How does a small protein hold on to the edge of a beta sheet? The backbone there needs hydrogen-bond partners, while the greasy side chains on either face need cover from water. That is the problem posed by our site, on a restriction endonuclease type IV Mrr domain-containing protein from Bacillota.

Here is the target, which may be a single domain of that protein: MGTGFFEAGNFYPDYIMWIAEGDKQYITFIDPKGIRMLEKNINNPKINFYKTIKDLEARLQPTCAEKQIVLNSFIISGTPAADACVSYNVKKQEFESRNVLFLEDEDCVEKMMSKLL

And here is our starting minibinder, 92 residues long: MKIINILIAELNSEEKKELLEKIIDYLKKNKLGEEGKLHIESKGNFAIAYGLKSDVSPEELLKEIKKIFKENYGLDNIPKTPKEVIEILEKQ

The predicted pose of the binder on its target:
């Protein structure tokens, strides 16, 4: 990759989706990966980031006088939902309520956007 | 009217490529950013995707993100991963 941004080794989160609408700005971190490596723990800090990012949003909102800033985080699992549910011993809804969606689902992006907006 | 910009650090797995394609399909299906052009620039394992209406280059996008984080959030550096954001929050 030939851009100076990436060549300097300053890699940012895998995906940053920035949506601007009027004075609202939605900054969403999207992390496409397998979740087998998260120690089979639904309470892993990486999975919990979907809610802890809201603490950062709340702390930063008073410093953004003229803009409404919305932060969100999603994990898009390459691990199939059936496998993930068995490994973690939880139901799919427990993943989805934590913004863990599954790449195999044809509507995974629709689900993400509906939770975001 | 929504303006959508997407920055992708590295496009080196089938999961990342498939997700990008699904996001682009969603944007086209829902006509988001229809007044711009979707520009995908890929060299090696990196890709940069702009929304259908994009006013900025990759360098300008990075500058805008840094500006938002510095001026509006009080952060001097852009977190590189969700884990880094969590670590920063836990120290606050």

Every structure and outcome we discuss is computed, so treat each as plausible but unconfirmed by experiment.

At the start, the binder's first strand pairs with the target strand running from Asp14 to Glu21. Its first helix lies across target Tyr15, Pro32, Leu103 and Val109. Each trial edits the best design so far, which we call the parent sequence, and is judged against it.

Trial 1 is L19A, in the first helix, where the leucine nestles among target Tyr15, Pro32, Ile76 and Leu103. The modelled interaction gets weaker. Of those partners, alanine reaches only Pro32, and backbone hydrogen bonds along the paired strands disappear too. A methyl group is probably too small for this hydrophobic pocket.

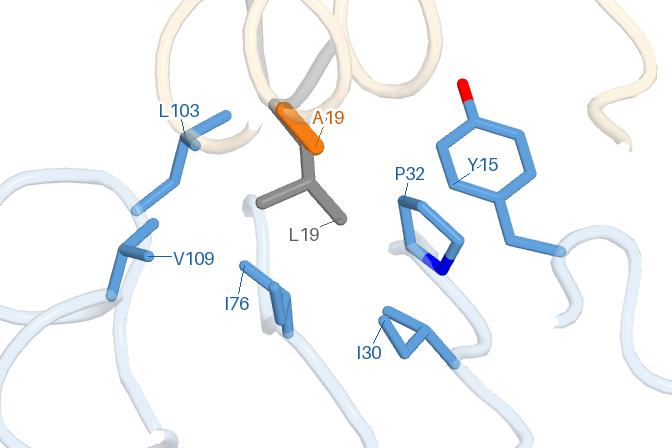
L19A, with the old side chain in gray, the new one in orange, and target residues including Tyr15, Pro32, Ile76 and Leu103 in blue. The close-ups each come from a single predicted structure, whose polar contacts are dashed; the description keeps to bonds found in a majority of the models.

Trial 2, E18D, shortens the neighbouring glutamate, which rests against target Leu103. This variant is predicted to bind more weakly. Aspartate keeps that contact, but the binder shifts and loses a backbone hydrogen bond to target Asp14. Aspartate's lower taste for helices may be responsible.

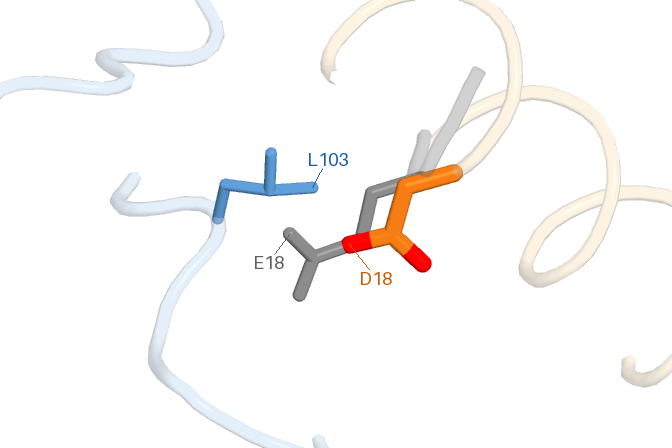
E18D beside target Leu103.

Trial 3 is I3P/I4K, at the entrance to the first strand. Binder Ile3 bonds to the backbone of target Ala20, and binder Ile4 covers target Met17 and Ile19. Together the edits are predicted to weaken binding. Lysine takes over the backbone bond, proline finds no lasting partner, and the earlier bonds to target Ile16 and Trp18 are lost. Proline's missing amide hydrogen and the loss of a greasy side chain could both matter.

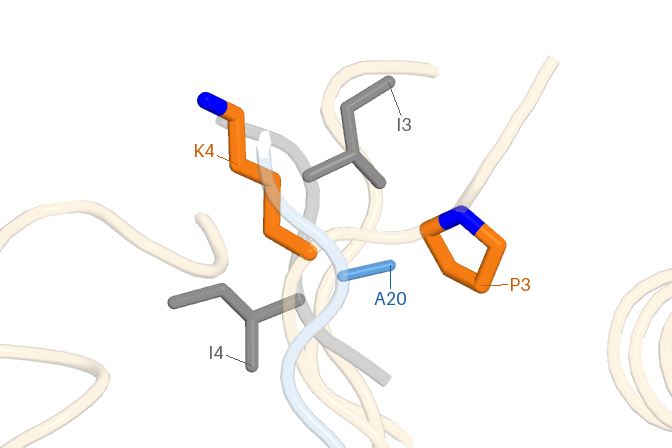
I3P/I4K near target Ala20, with the old binder laid onto the new pose.

In trial 4, M1F replaces a terminal methionine that only grazes target Ala20 and Glu21. We expect a weaker binder. The ring leans on target Glu21, but the pose moves, and binder Ile3 loses its backbone bond to target Ala20. The new packing apparently fails to repay that disturbance.

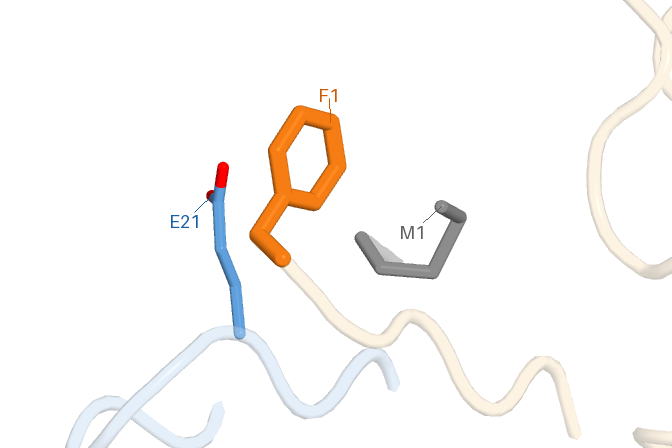
M1F next to target Glu21.

Trial 5, F46W, enlarges a third-strand ring that has no consistent contact with the target. Predicted binding is essentially unchanged. Although the pose shifts, tryptophan finds no steady partner either, which may be why the extra surface buys nothing.

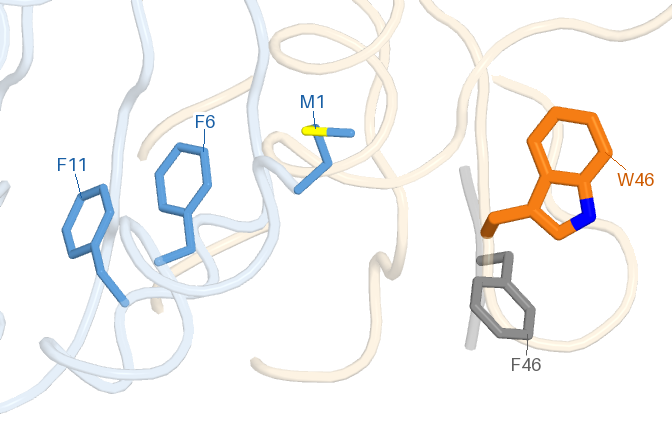
F46W with target Met1, Phe6 and Phe11.

Trial 6 introduces glutamates through I4E/L62E. The isoleucine lies on target Met17 and Ile19, while the leucine, in the second helix, has no regular target partner. The modelled interaction weakens, and the binder can no longer be placed reliably. Charge could be spoiling the interface, the binder's own fold, or both.

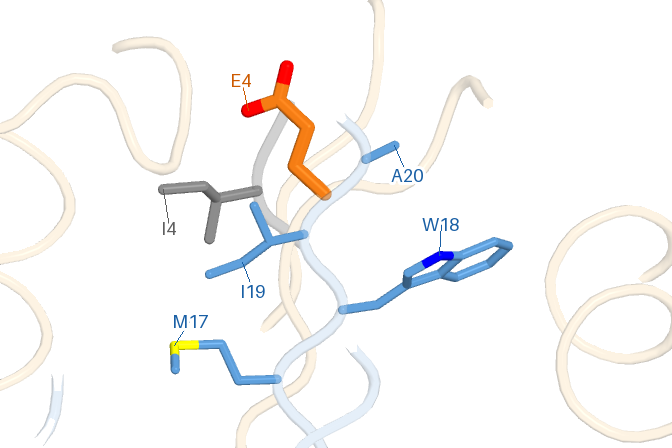
I4E on the earlier design's pose, near target Met17, Trp18, Ile19 and Ala20.

Trial 7 is I3S/I8D. Binder Ile3 pairs with the backbone of target Ala20, and binder Ile8, in the first strand, touches target Tyr15. The variant is expected to be a weaker binder, and no trustworthy pose emerges. Aspartate suits neither strands nor hydrophobic packing, making it a suspect, but we cannot separate the edits.

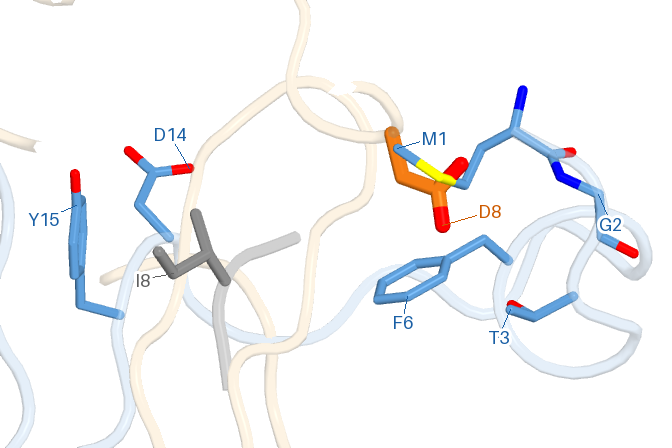
I8D on the earlier design's pose, near target Phe6, Asp14 and Tyr15.

Trial 8, I4T, changes only the isoleucine over target Met17 and Ile19. The modelled interaction holds about level. Threonine just brushes target Trp18 and Ile19, while binder Asn72 gains a hydrogen bond to target Gln25. Being branched like isoleucine, threonine plausibly preserves the strand.

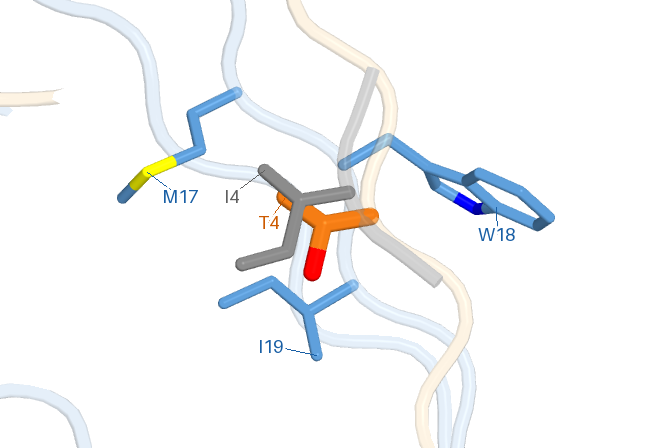
I4T alongside target Met17, Trp18 and Ile19.

Trial 9, I48D, alters a third-strand isoleucine with no persistent target contact. The edit is predicted to weaken binding, and it leaves no dependable pose. Interface contacts do not explain this; perhaps the charge destabilizes the binder's own sheet.

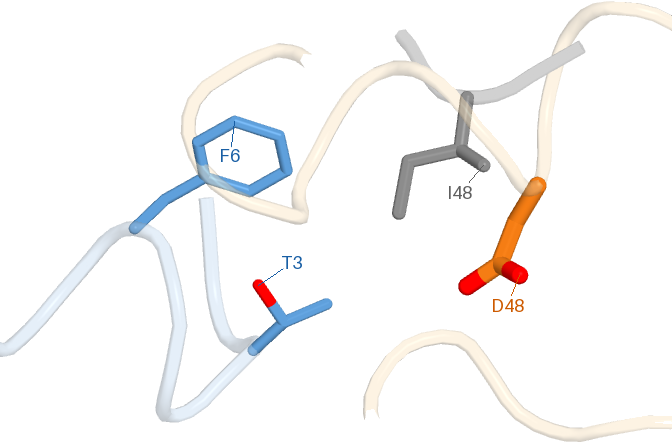
I48D on the earlier design's pose, with target Thr3 and Phe6.

Trial 10 revisits the first helix with E18D/L19I. Both old residues touch target Leu103, and the leucine also meets target Tyr15, Pro32 and Ile76. This design is predicted to bind more weakly. The new side chains keep those partners, but the pose shifts and binder Lys22 loses its hydrogen bonds to the backbone of target Leu103 and Asp105. Since E18D is unfavorable alone, we cannot pin this on isoleucine.

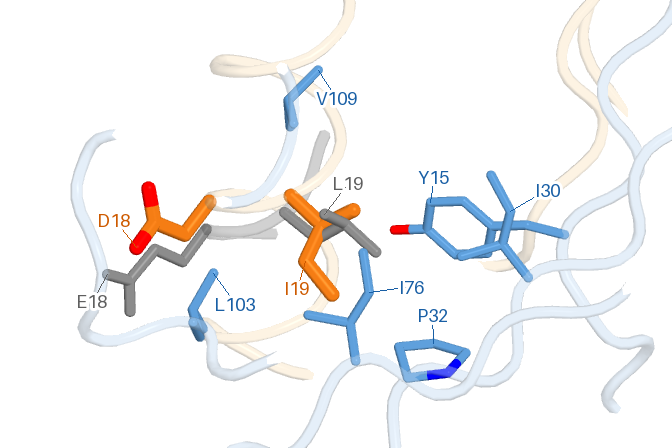
E18D/L19I among target Tyr15, Pro32, Ile76 and Leu103.

Trial 11 is S42V, at a second-strand serine that makes no sustained contact with the target. Predicted affinity stays about the same. Valine does not engage the target either, yet the first strand slips by a residue, so that binder Ile4 and Ile6 pair with target Ala20 and Trp18. The strand seems to have more than one workable alignment, or register.

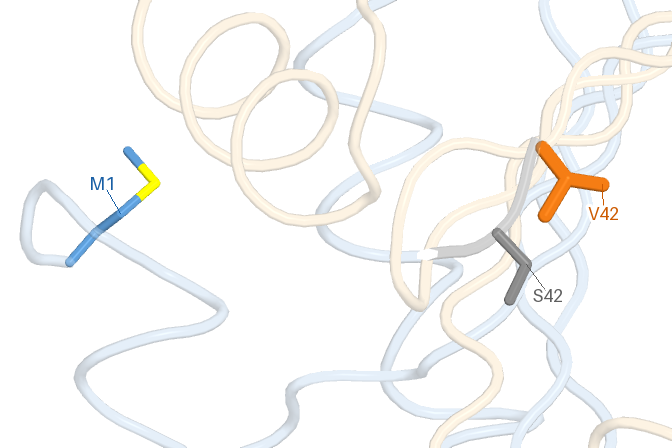
S42V with target Met1.

Trial 12, A9N, changes a first-strand alanine whose backbone bonds to target Asp14. There is no clear change in modelled binding. Asparagine keeps the bond and also rests against that aspartate. Binder Tyr73 gains contacts while the first helix sheds some, so the effects may cancel.

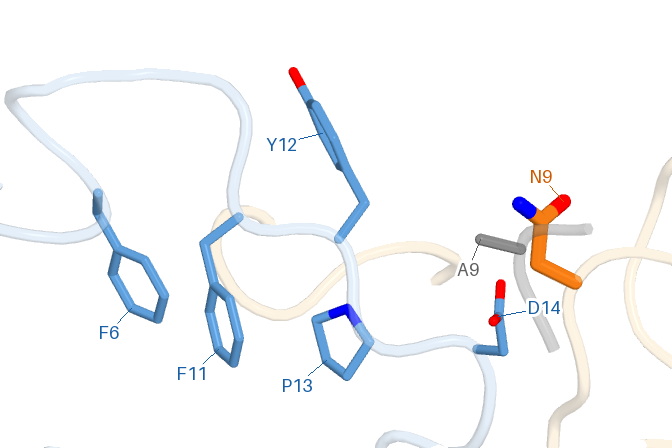
A9N near target Tyr12, Pro13 and Asp14.

Trial 13, N5I, changes a first-strand asparagine whose backbone bonds to target Trp18. The modelled interaction gets stronger, and this becomes the parent sequence. Isoleucine settles on target Met17 and Ile19, and the strand adopts the register we saw with S42V. Since that slip brought no gain there, the likely benefit is a greasy, strand-favoring side chain facing this patch.

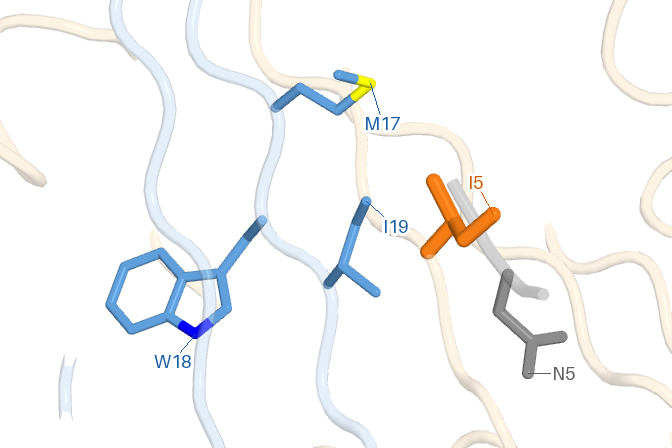
N5I with target Met17, Trp18 and Ile19, the old binder laid onto the new pose.

Trial 14 is E10D/E15A. Binder Glu10, in the first strand, now bonds to the backbone of target Asp14, and binder Glu15, in the first helix, touches target Leu103. Expected binding is much as before. Aspartate keeps the bond and adds some packing, while alanine hardly reaches its partner. Swapping one acid for another leaves like charges close together, so any repulsion probably remains.

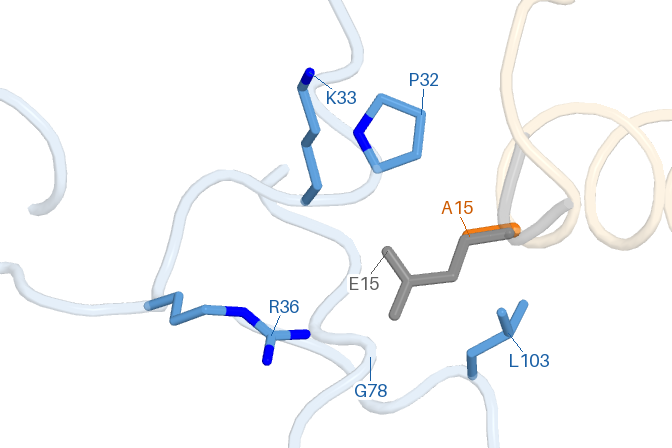
E15A with target Pro32, Gly78 and Leu103.

Trial 15, I68F, takes us to the second helix, where the isoleucine only skims target Ala20 and Gln25. The variant is predicted to bind more tightly, and we carry it forward. Phenylalanine presses against target Trp18 and Ala20. Its larger ring probably fills a gap on this face of the sheet, outweighing a lost backbone bond to target Asp14.

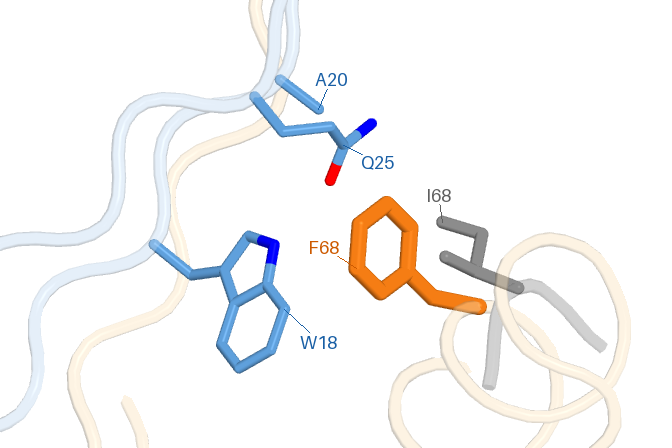
I68F with target Trp18, Ala20 and Gln25, the old binder laid onto the new pose.

Trial 16, K31V/G44D, changes a first-helix lysine and a loop glycine, neither in steady contact with the target. The pair is predicted to strengthen binding, and both edits join the parent sequence. Valine lightly touches target Met113, while aspartate stays unengaged. Elsewhere, the backbone bond to target Asp14 returns, and binder Ile6 and Leu20 meet target Trp18 and Tyr15, respectively. The benefit may be indirect, and neither edit can claim it alone.

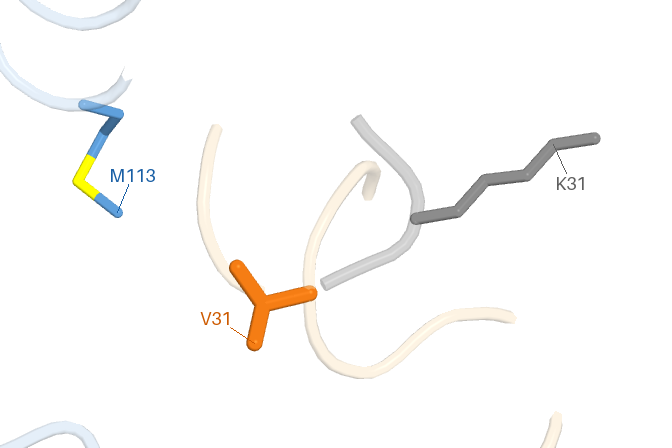
K31V near target Met113, with the old binder laid onto the new pose.

Trial 17 is V85F/I86Y, in the third helix. The valine sits on target Ile16 and Trp18, and the isoleucine on target Phe6, Tyr12 and Pro13. The modelled interaction is about as strong as before. Both rings retain those partners, and tyrosine adds target Ile16, Phe29 and a hydrogen bond to the Pro13 backbone. The contacts do not tell us why this brings no gain.

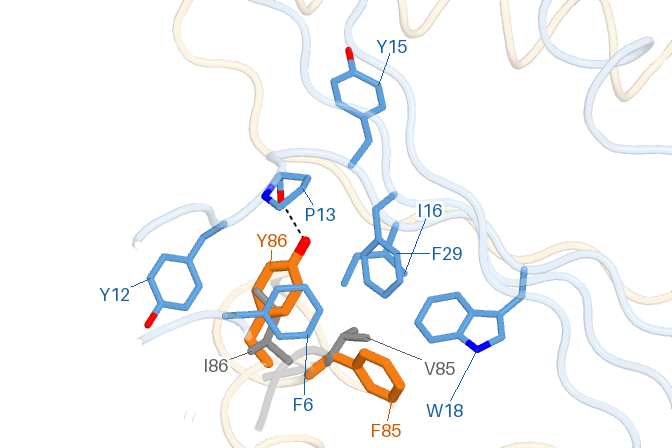
V85F/I86Y among target Phe6, Pro13, Ile16, Trp18 and Phe29.

Trial 18, I4Y, replaces an isoleucine that now meets target Ala20 through a backbone hydrogen bond. Predicted binding is comparable, so the parent sequence stands. Tyrosine keeps the bond and lies against that alanine, while binder Phe68 loses touch with target Trp18. In this register, the position seems to contribute mainly its backbone.

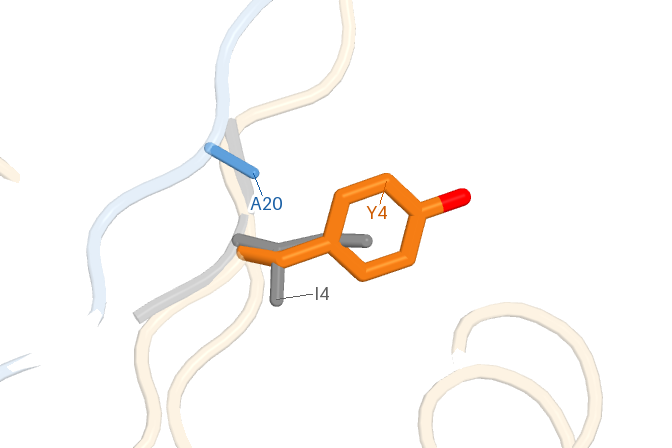
I4Y beside target Ala20.

The best design overall therefore carries N5I/K31V/G44D/I68F. It is predicted to bind far more tightly than the starting design, through a confidently modelled interface.

Here is its sequence: MKIIIILIAELNSEEKKELLEKIIDYLKKNVLGEEGKLHIESKDNFAIAYGLKSDVSPEELLKEIKKFFKENYGLDNIPKTPKEVIEILEKQ

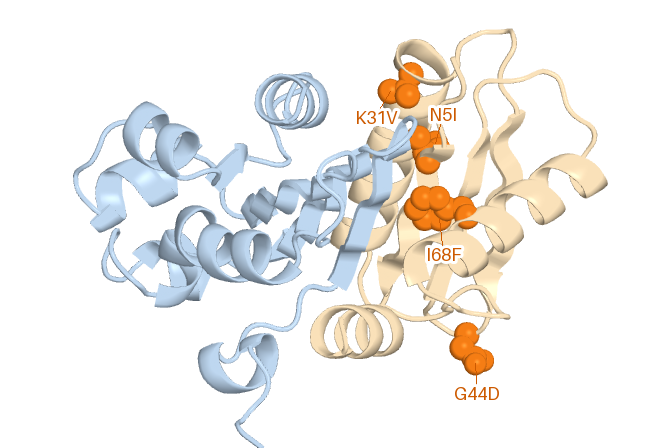
The final complex, with the target in pale blue, the binder in pale orange, and side chains that differ from the start as orange spheres.

So what does this target want from a binder? The predictions favor a paired strand with hydrophobic cover on both sides. Binder positions 4, 6, 8 and 10 supply backbone bonds to target Ala20, Trp18, Ile16 and Asp14, and position 4 tolerates uncharged alternatives. Isoleucine is preferred to asparagine at binder position 5, although in the final complex it is binder Leu7 and Leu27 that cover target Met17.

On one face, the predictions favor a leucine-sized side chain at binder position 19, between target Tyr15 and Leu103, with binder Ile23 and Tyr26 extending the cover. On the other, they favor an aromatic ring at binder position 68, against target Trp18 and Ala20, while aliphatic side chains suffice at binder positions 85 and 86.

As for what to avoid in the binder, the predictions argue against shrinking Leu19, putting phenylalanine at position 1, or placing aspartate at 18 or 48. Less certainly, because those edits came in pairs, they discourage proline at the entrance to the pairing strand and charges in place of its isoleucines.